The target is thioredoxin from Lactobacillus.

Target sequence: MIKNSLNTIPDNAVLYFDNDWCAQCYGETNVVKDFTQIVGDVVPFYEINVNEKPELAQKFEVWSAPSIVLIKNGKKVDQFSKFLNFNQFKTLFNYYFSSLKSKEVKEHAR

Starting antibody Fv, with each chain numbered sequentially: VH: QVQLQESGPGLVKPSETLSLTCTVSGFSISELEWHWVRQAPGKGLEWLGVIFGGELKEYNTPFTSRLTISVDTSKNQFSLKLSSVTAADTAVYYCARGNEMALQHWGQGTLVTVSS VL: EIVLTQSPDFQSVTPKEKVTITCRASQSPDDFLHWYQQKPDQSPKLLIKHASTLQSGIPSRFSGSGSGTDFTLTINSLEAEDAATYYCQQSYNWPATFGQGTKLEIK

Structure prediction before any mutation:
């Protein structure tokens, strides 16, 4: 399940930033929802609206939407500032989280 | 603004351990991805491995038993150790910062020669 | 492991000509295919990220295209400073791999 409230920086997480008037965010939100149904318990997923939470966008240096921020060991390990289709999202997830103990994640990374 | 600089011995004897350090300025090594790549004289580029967030590592398959990548966040440095070297390990070694899965910033490279 | 095969290995070119370099992948890397320039005695420099995204500070005469398994780097109106070796690289699957390189020389 995608979470809508971020109070502390988690050890591992995917942060998805959108805004109120982003045409590409309709597509990206659907990609994120579909992807979390497959791997959603490997790491927590957060949806952050830039218009509602501008302080979080500033904290993570997010200048556009859609944007995906990847957290490992409490640190930002990368950020993608573009639309990602499902296969591209799966690829980046396996790229950054392949070492986590999930059968599906490990099978994609290998 | 971001700068990476390799350092370490330029000559290593066969069977010993090659040890290099990459010093990073203008960016924290706690974020993004940090790679080692090498290039034998007159040859192409060979990816060696990566470290994310100070702990998670991926190594190229031929090097999994010999290669260690580590981080010293207090010095803003990451390091490479390659054990049991031979003449085939003679190369220019580069450190690089990855962003969006591409190698965006590179060090100047350092030649390491493996010779008796 | 994804093998990248570049063509040609070497090309001698005249300034102001259009140059194309190809990279063929043994399996599709989606758009996680990148291009680097390496001049003699220098480190590589990223030119193109994600098949077609030109990097900041790279002249607009450089462009990237392709999809599936076939990718192309194009230099429109070659300049003398473009003499270098060019590499494609994929990050779709571990391990990351490079093509063997394409060397361009000026006639």
């Amino acid at each position: 399940m995608i979470k809508n409230s971020l109070n502390t920086i988690p050890d591992n997480a995917v942060l998805y930033f959108d805004n109120d008037w982003c045409a590409q965010c309709y597509g990206e939100t659907n990609v994120v929802k579909d992807f979390t149904q497959i791997v959603g318990d490997v790491v927590p997923f957060y949806e952050i609206n830039v218009n509602e939470k501008p302080e979080l966008a500033q904290k993570f240096e997010v200048w556009s939407a859609p944007s995906i921020v990847l957290i490992k060991n409490g640190k930002k390990v990368d950020q993608f500032s573009k639309f990602l289709n499902f296969n591209q999202f799966k690829t980046l997830f396996n790229y950054y989280f392949s070492s986590l103990k999930s059968k599906e994640v490990k099978e994609h990374a290998r | 603004q971001v700068q990476l600089q390799e350092s370490g011995p330029g000559l290593v004897k066969p069977s010993e351990t090659l040890s290099l350090t990459c010093t990073v300025s203008g960016f924290s090594i706690s974020e993004l991805e940090w790679h080692w790549v090498r290039q034998a004289p007159g040859k192409g580029l060979e990816w060696l491995g990566v470290i994310f967030g100070g702990e998670l590592k991926e190594y190229n398959t031929p090097f999994t038993s010999r290669l260690t990548i580590s981080v010293d966040t207090s010095k803003n440095q990451f390091s490479l150790k390659l054990s049991s070297v031979t003449a085939a390990d003679t190369a220019v070694y580069y450190c690089a910062r990855g962003n969006e899965m591409a190698l965006q910033h590179w060090g100047q490279g350092t030649l390491v020669t493996v010779s008796s | 492991e994804i093998v990248l095969t570049q063509s040609p290995d070497f090309q001698s070119v005249t300034p102001k000509e259009k140059v194309t370099i190809t990279c063929r992948a043994s399996q599709s890397p989606d758009d996680f295919l990148h291009w680097y320039q390496q001049k003699p005695d220098q480190s590589p420099k990223l030119l193109i990220k994600h098949a077609s995204t030109l990097q900041s500070g790279i002249p607009s005469r450089f462009s990237g295209s392709g999809s599936g398994t076939d990718f192309t780097l194009t230099i429109n109106s070659l300049e003398a400073e473009d003499a270098a070796t060019y590499y494609c690289q994929q990050s779709y699957n571990w391990p990351a791999t490079f093509g063997q390189g394409t060397k361009l020389e000026i006639k």

All structures and binding outcomes here come from a prediction model rather than from experiments.

## Step 1: H:Glu33Thr

The first swap is in CDR-H1 (H: and L: mark the binder's heavy and light chains, and target residues have no prefix). H:Glu33 packs against Tyr95 and Tyr96 and hydrogen bonds to both, but also lies near the negative charge of Asp78.

Predicted affinity rises sharply, and this variant becomes the parent for the next swaps. Threonine keeps only the Tyr96 packing. Among other adjustments, Asp78 trades its hydrogen bond with H:Asn99 for one with the H:Met101 backbone. Relief of charge repulsion probably outweighs the lost tyrosine bonds.

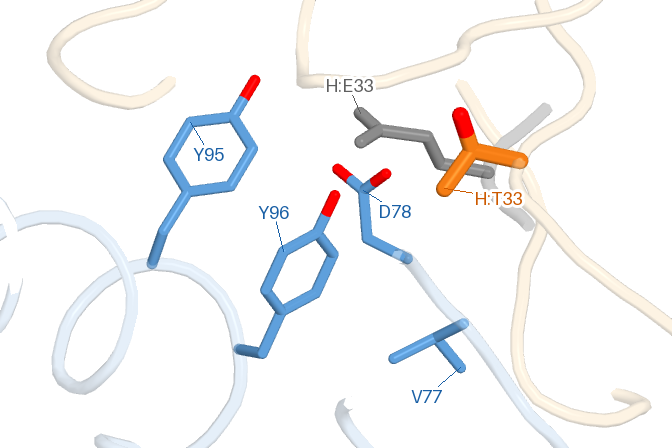
H:Glu33Thr, with the old side chain gray, the new one orange, and target residues Val77, Asp78, Tyr95 and Tyr96 blue. These views use one predicted model apiece and draw its polar contacts as dashes; some don't hold up in repeat predictions, and the text doesn't count them.

## Step 2: H:Glu100Arg + L:Asp31Leu

In CDR-H3, H:Glu100 lies against Phe80, bonds to Asp78 through its backbone, and hydrogen bonds to the Ser81 backbone. In CDR-L1, L:Asp31 forms a salt bridge with Lys82 and a hydrogen bond with Gln88.

Predicted affinity falls steeply, and the model cannot place the antibody reliably. Removing two acids and adding a positive charge near Lys82 is plausibly unfavorable, though the two swaps cannot be separated here.

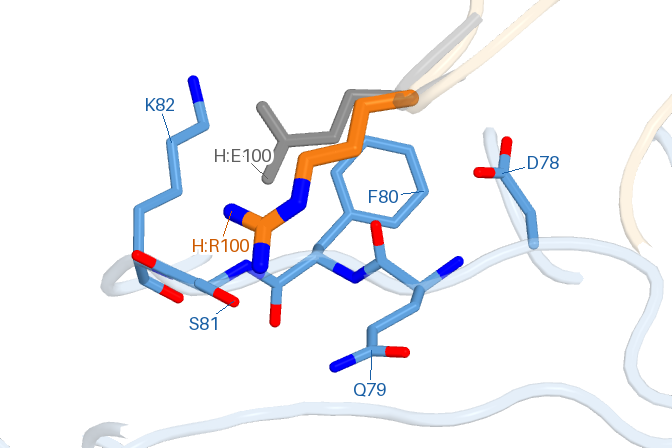
H:Glu100Arg overlaid on the parent's pose, beside target residues Asp78 to Lys82.

## Step 3: L:Phe32Arg

The ring of L:Phe32, in CDR-L1, touches Phe80 on a target strand and Gln88 and Thr91 on a helix.

Arginine brings a large fall in predicted affinity, with no dependable binding geometry. A flexible, charged side chain is probably a poor substitute for a flat, nonpolar one where strand and helix meet.

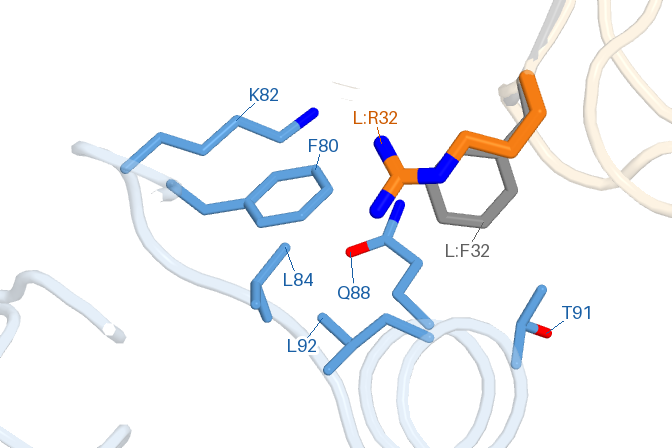
L:Phe32Arg superimposed on the parent's pose, with target residues including Phe80, Gln88 and Thr91.

## Step 4: H:Glu100Phe

This swap puts an aromatic ring where glutamate rests on Phe80 and bonds to Asp78 and Ser81.

Predicted affinity falls far below the parent's, and the pose is uncertain. Phenylalanine could in principle pack with Phe80, but its side chain cannot accept the hydrogen bond from the Ser81 backbone, which may matter more.

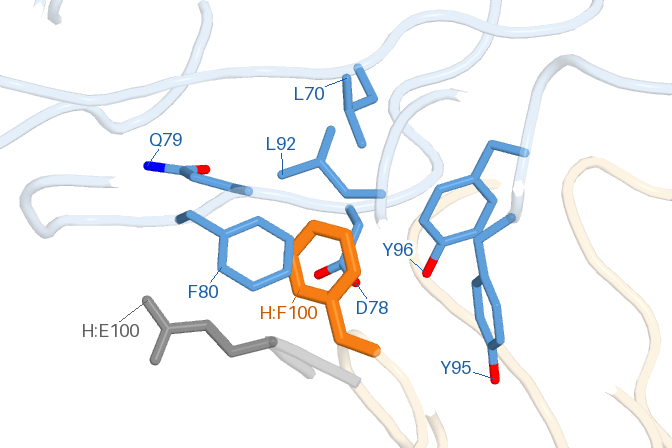
H:Glu100Phe placed in the parent's pose, with target residues including Asp78, Gln79 and Phe80.

## Step 5: H:Glu100Tyr

Tyrosine offers both a ring and a hydroxyl in place of the same glutamate, next to Asp78, Phe80 and Ser81.

The fall in predicted affinity is again large, and no trustworthy complex emerges. A polar tip appears insufficient, perhaps because the bulky ring cannot put it where the carboxylate sits.

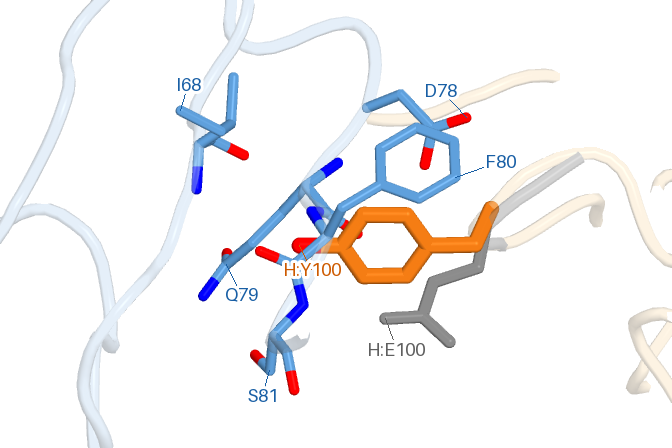
H:Glu100Tyr overlaid on the parent's pose, near target residues Ile68 and Asp78 to Ser81.

## Step 6: H:Asn99Lys + H:Glu100Asn

Two CDR-H3 neighbors change together. H:Asn99 only grazes Asp78 and Gln79, while H:Glu100 holds Asp78, Phe80 and Ser81.

Predicted affinity falls. H:Lys99 brushes Asp78 without forming a salt bridge. H:Asn100 keeps the Asp78 and Phe80 contacts but bonds to the backbone of Gln79 instead of Ser81, and L:Ser91 gains packing with Tyr95. The shorter amide may be unable to reach Ser81, although the lysine could also carry a cost.

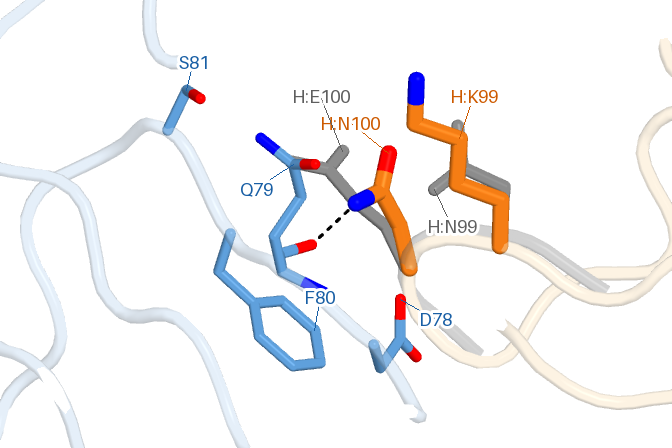
H:Asn99Lys + H:Glu100Asn beside target residues Asp78, Gln79, Phe80 and Ser81.

## Step 7: H:Thr33Leu + L:Asp30Pro

In the parent, H:Thr33 sits against Tyr96, and L:Asp30 in CDR-L1 hydrogen bonds to Gln88.

With both replaced, predicted affinity falls. Leucine touches Val77 as well as Tyr96, whereas proline makes no lasting contact with the target. The lost Gln88 bond, proline's backbone constraint or the loss of threonine's small polar side chain could each outweigh the added packing.

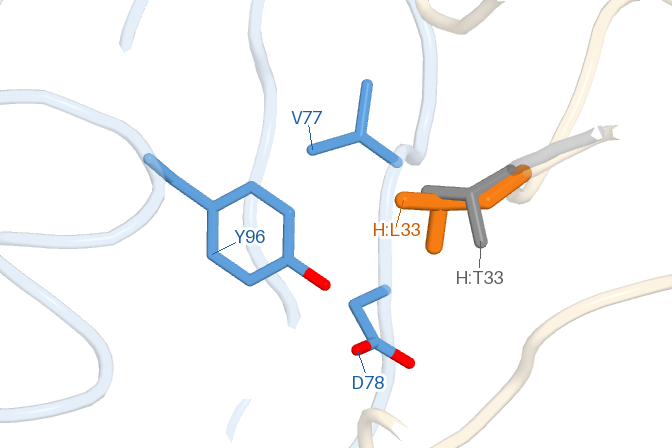
H:Thr33Leu with target residues Val77, Asp78 and Tyr96.

## Step 8: H:Glu31Tyr + L:Ser91Ile

H:Glu31 in CDR-H1 lies along Lys76, and L:Ser91 in CDR-L3 makes only glancing contact with Tyr95.

The result is a fall in predicted affinity. Tyrosine covers both Lys75 and Lys76, but isoleucine finds no steady partner. The light chain gains contacts with Gln88, Leu92 and Tyr95 while losing some with Thr91 and Phe80, and H:Met101 loses its backbone bond to Asp78. This rearrangement may be responsible, as may removing an acid beside two lysines.

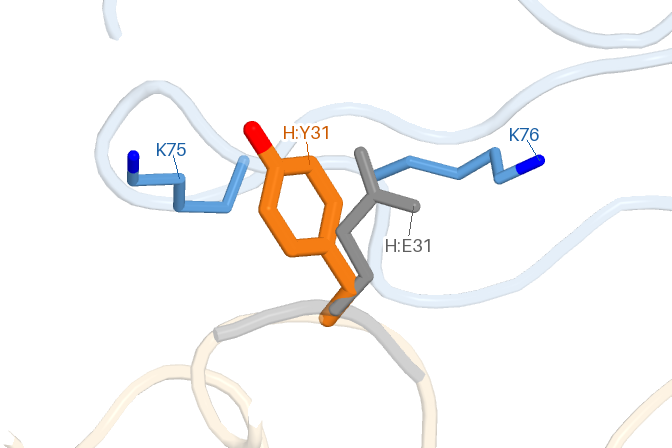
H:Glu31Tyr next to target residues Lys75 and Lys76.

## Step 9: H:Phe52Ile

H:Phe52 in CDR-H2 covers a hydrophobic patch formed by Val77 and Tyr96.

Predicted affinity falls sharply. Isoleucine reaches the same two residues, but the pose shifts, and H:Gly53, H:Leu56 and L:His50 lose interactions with Asn73, Lys72 and Lys82, respectively. The shape at this position seems to influence how the surrounding loops sit.

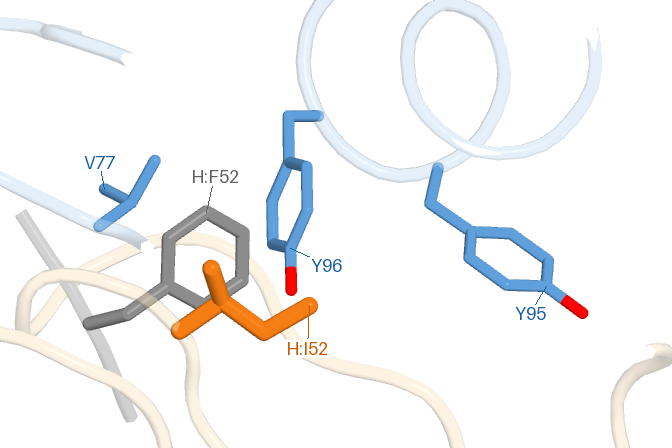
H:Phe52Ile with target residues Val77, Tyr95 and Tyr96.

## Step 10: L:Phe32Gly

Glycine removes the side chain that spans Phe80, Gln88 and Thr91.

Predicted affinity falls a long way, leaving no reliable pose. Since both arginine and glycine do badly here, the ring's own packing is probably what counts, though glycine may also loosen the loop.

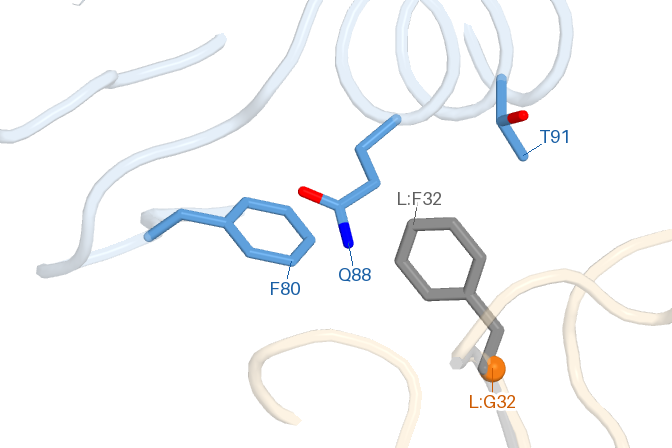
L:Phe32Gly superimposed on the parent's pose, facing target residues Phe80, Gln88 and Thr91.

## Step 11: H:Phe52Leu

Leucine, which branches farther from the backbone than isoleucine, now replaces the ring on Val77 and Tyr96.

A large fall in predicted affinity follows. Leucine touches only Tyr96, H:Thr33 comes away from that tyrosine, and the H:Gly53 backbone bond to Asn73 disappears again. Both single swaps at this position seem to weaken CDR-H2's hold near Asn73 with nothing to compensate.

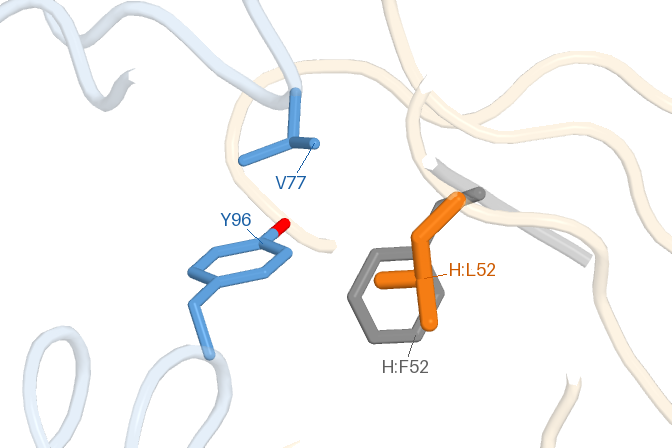
H:Phe52Leu beside target residues Val77 and Tyr96.

## Step 12: H:Met101His

H:Met101 in CDR-H3 nestles among Phe80, Leu92 and Tyr95, while its backbone bonds to Asp78.

With histidine, predicted affinity falls steeply and the model settles on no convincing arrangement. This hydrophobic recess likely suits a flexible thioether much better than a rigid, polar ring.

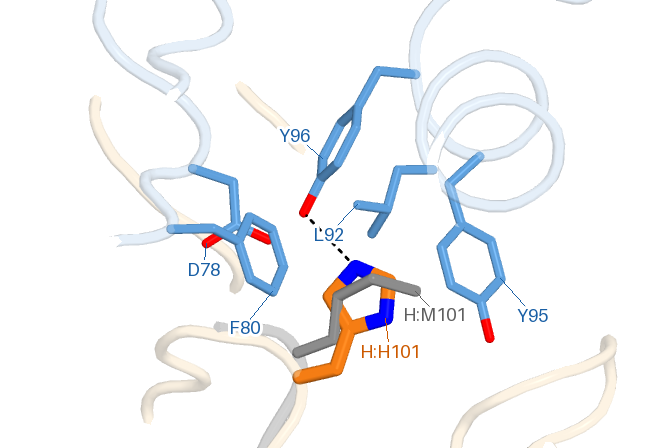
H:Met101His among target residues Asp78, Phe80, Leu92, Tyr95 and Tyr96.

## Step 13: H:Gly98Val

H:Gly98, near the start of CDR-H3, has no persistent contact with the target.

Predicted affinity rises, and the parent now carries H:Glu33Thr + H:Gly98Val. Valine itself only skims Asp78 and Tyr96, but CDR-H1 changes its grip. H:Thr33 gives up Tyr96 and bonds to the Val77 backbone through both its own backbone and its hydroxyl. H:Leu32 gains packing with Lys76, while H:Ser30 and H:Glu31 release Lys75 and Lys76. The benefit is probably indirect, with valine helping to seat CDR-H1 along the target strand.

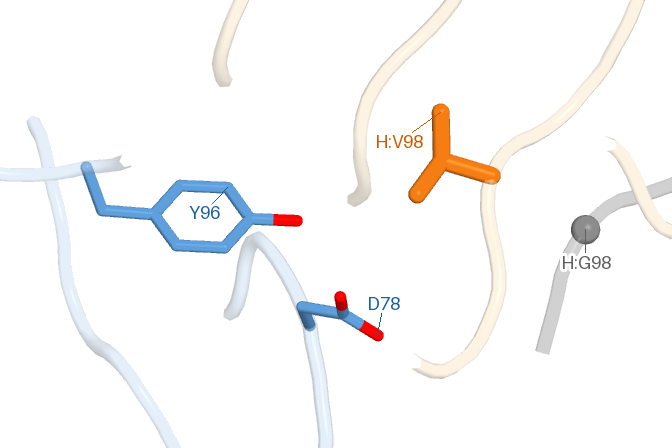
H:Gly98Val near target residues Asp78 and Tyr96.

## Step 14: H:Leu32Gly + H:Glu100Asp

H:Leu32 packs against Lys76 and pairs with it backbone to backbone. H:Glu100 still engages Asp78, Phe80 and Ser81.

Predicted affinity falls far below that of the new parent, and the placement becomes unreliable. Glycine can still form backbone bonds, but it removes packing and adds flexibility, while aspartate shortens the acid's reach. Two attachments to the same strand may be weakening at once.

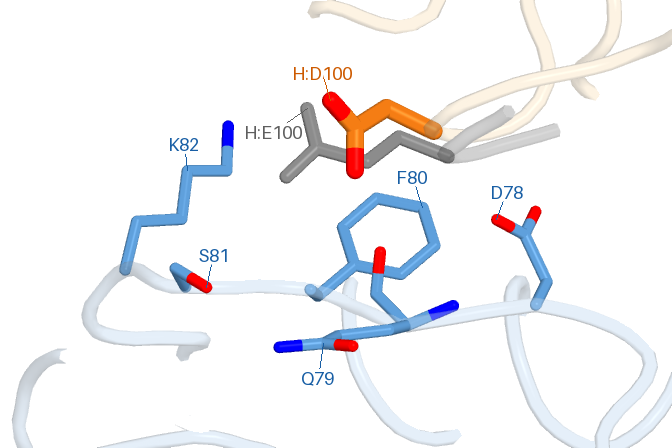
H:Glu100Asp with target residues Asp78 to Lys82.

## Step 15: H:Glu58Ile + H:Asn99Lys

H:Glu58 in CDR-H2 rests against the target's Leu100, and H:Asn99 lightly touches Asp78 and Gln79.

Together the swaps produce a large fall in predicted affinity. Isoleucine loses Leu100, and lysine again only brushes Asp78. These modest contact changes do not explain the size of the effect. H:Lys99 has now appeared in two unfavorable pairs, but neither isolates it.

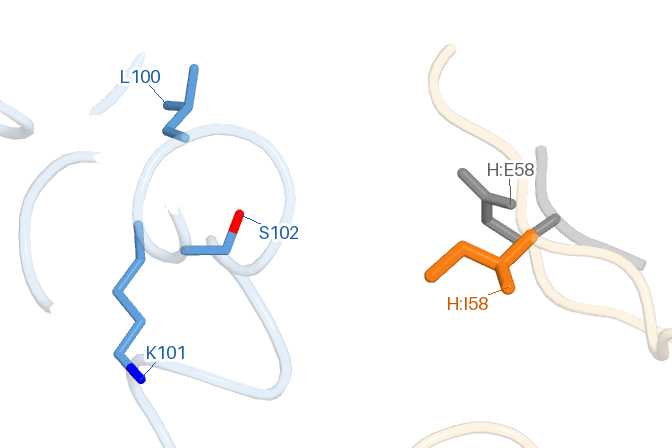
H:Glu58Ile near target residues Leu100, Lys101 and Ser102.

## Step 16: H:Phe52Val + H:Leu56Asp

Both swaps lie in CDR-H2. In the current parent, H:Phe52 contacts Lys72 and Tyr96, and H:Leu56 also leans on Lys72.

Predicted affinity rises, and both swaps join the parent. Valine packs against Val77 and Tyr96. Aspartate forms a salt bridge with Lys72 and a hydrogen bond with Asn73, as H:Glu55 loses its own bond to Asn73. This polar anchor may supply the hold that the isoleucine and leucine variants lack. However, neither swap is tested alone, and those variants also lack H:Val98.

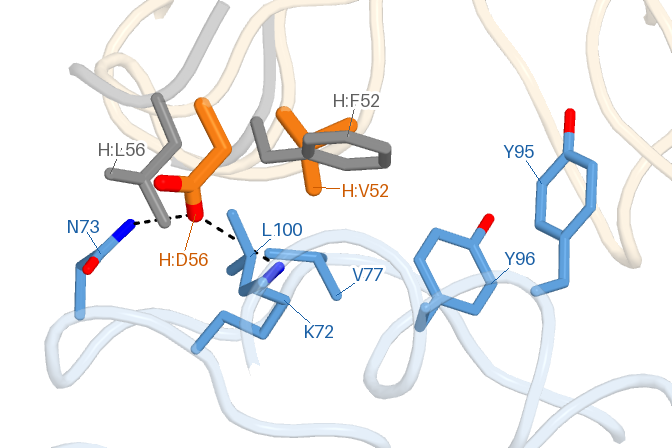
H:Phe52Val + H:Leu56Asp with target residues including Lys72, Asn73, Val77 and Tyr96.

## Step 17: H:Glu100Arg

Arginine, this time on its own, replaces the glutamate that contacts Asp78, Phe80 and Ser81.

Predicted affinity falls sharply. The Asp78 backbone bond and Phe80 packing survive, but the Ser81 bond goes, as do the H:Thr33 backbone pairing with Val77 and the L:His50 bond to Lys82. Arginine's side chain donates hydrogen bonds where an acceptor seems needed, and it may also repel Lys82.

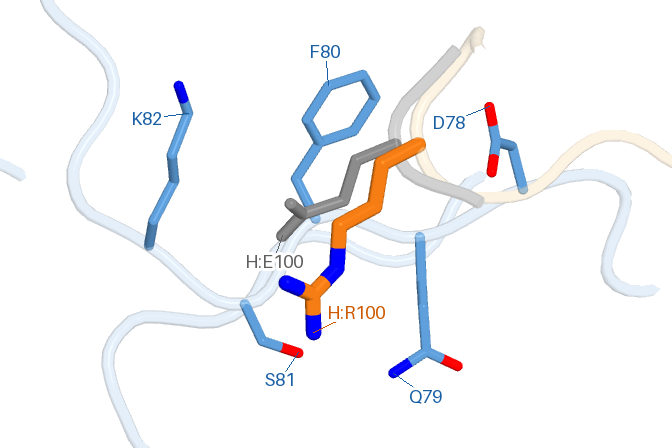
H:Glu100Arg alongside target residues Asp78 to Lys82.

## Step 18: H:Glu100Asp

This single swap keeps the negative charge beside Asp78, Phe80 and Ser81 but shortens the side chain by one methylene.

Predicted affinity falls, though less than with arginine. Aspartate retains the Asp78 and Ser81 bonds and adds a backbone pairing with Gln79, while L:Trp94 picks up the target's Leu100. However, the shorter acid no longer packs against Phe80, and L:His50 loses its Lys82 bond. Glutamate's length apparently lets it pack and hydrogen bond at once.

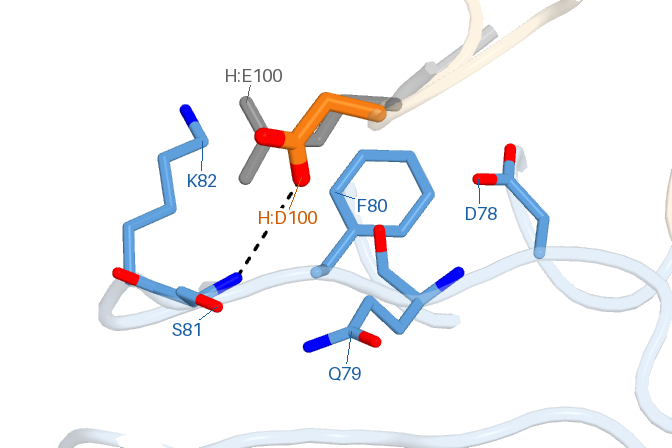
H:Glu100Asp beside target residues Asp78, Gln79, Phe80, Ser81 and Lys82.

## What the predictions favor

The best design is the parent from step 16, H:Glu33Thr + H:Phe52Val + H:Leu56Asp + H:Gly98Val. Its predicted affinity is far above the starting design's, and its interface is modelled with confidence.

Final sequence: VH: QVQLQESGPGLVKPSETLSLTCTVSGFSISELTWHWVRQAPGKGLEWLGVIVGGEDKEYNTPFTSRLTISVDTSKNQFSLKLSSVTAADTAVYYCARVNEMALQHWGQGTLVTVSS VL: EIVLTQSPDFQSVTPKEKVTITCRASQSPDDFLHWYQQKPDQSPKLLIKHASTLQSGIPSRFSGSGSGTDFTLTINSLEAEDAATYYCQQSYNWPATFGQGTKLEIK

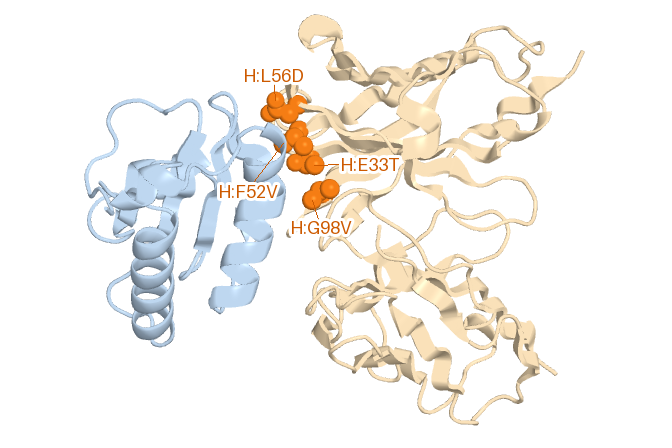
The whole final complex, with the target pale blue, the binder pale orange, and side chains that differ from the start as orange spheres.

The predictions favor a binder that follows the target from Lys76 to Ser81, making backbone hydrogen bonds through H:Leu32, H:Thr33, H:Glu100 and H:Met101. Near Asp78, H:33 does well as a small, neutral threonine, and valine at H:98 seems to support its pairing with the strand. At H:100, glutamate offers the best combination of length and hydrogen bonding among the residues tried.

The surface between strand and helix favors nonpolar side chains. H:Met101 sits among Phe80, Leu92, Tyr95 and Tyr96, and the ring of L:Phe32 spans Phe80, Gln88 and Thr91. L:His50, L:Tyr92 and L:Trp94 add further ring contacts, though no swap tests them. In CDR-H2, the preferred pair is valine at H:52, against Val77 and Tyr96, with aspartate at H:56, facing Lys72 and Asn73.

The predictions disfavor glutamate at H:33, aromatic or positive residues at H:100, histidine at H:101, loss of the ring at L:32, and isoleucine or leucine as lone swaps at H:52. Charge is best judged locally, since this series gains both when an acid beside Asp78 is removed and when a pair of swaps places one beside Lys72.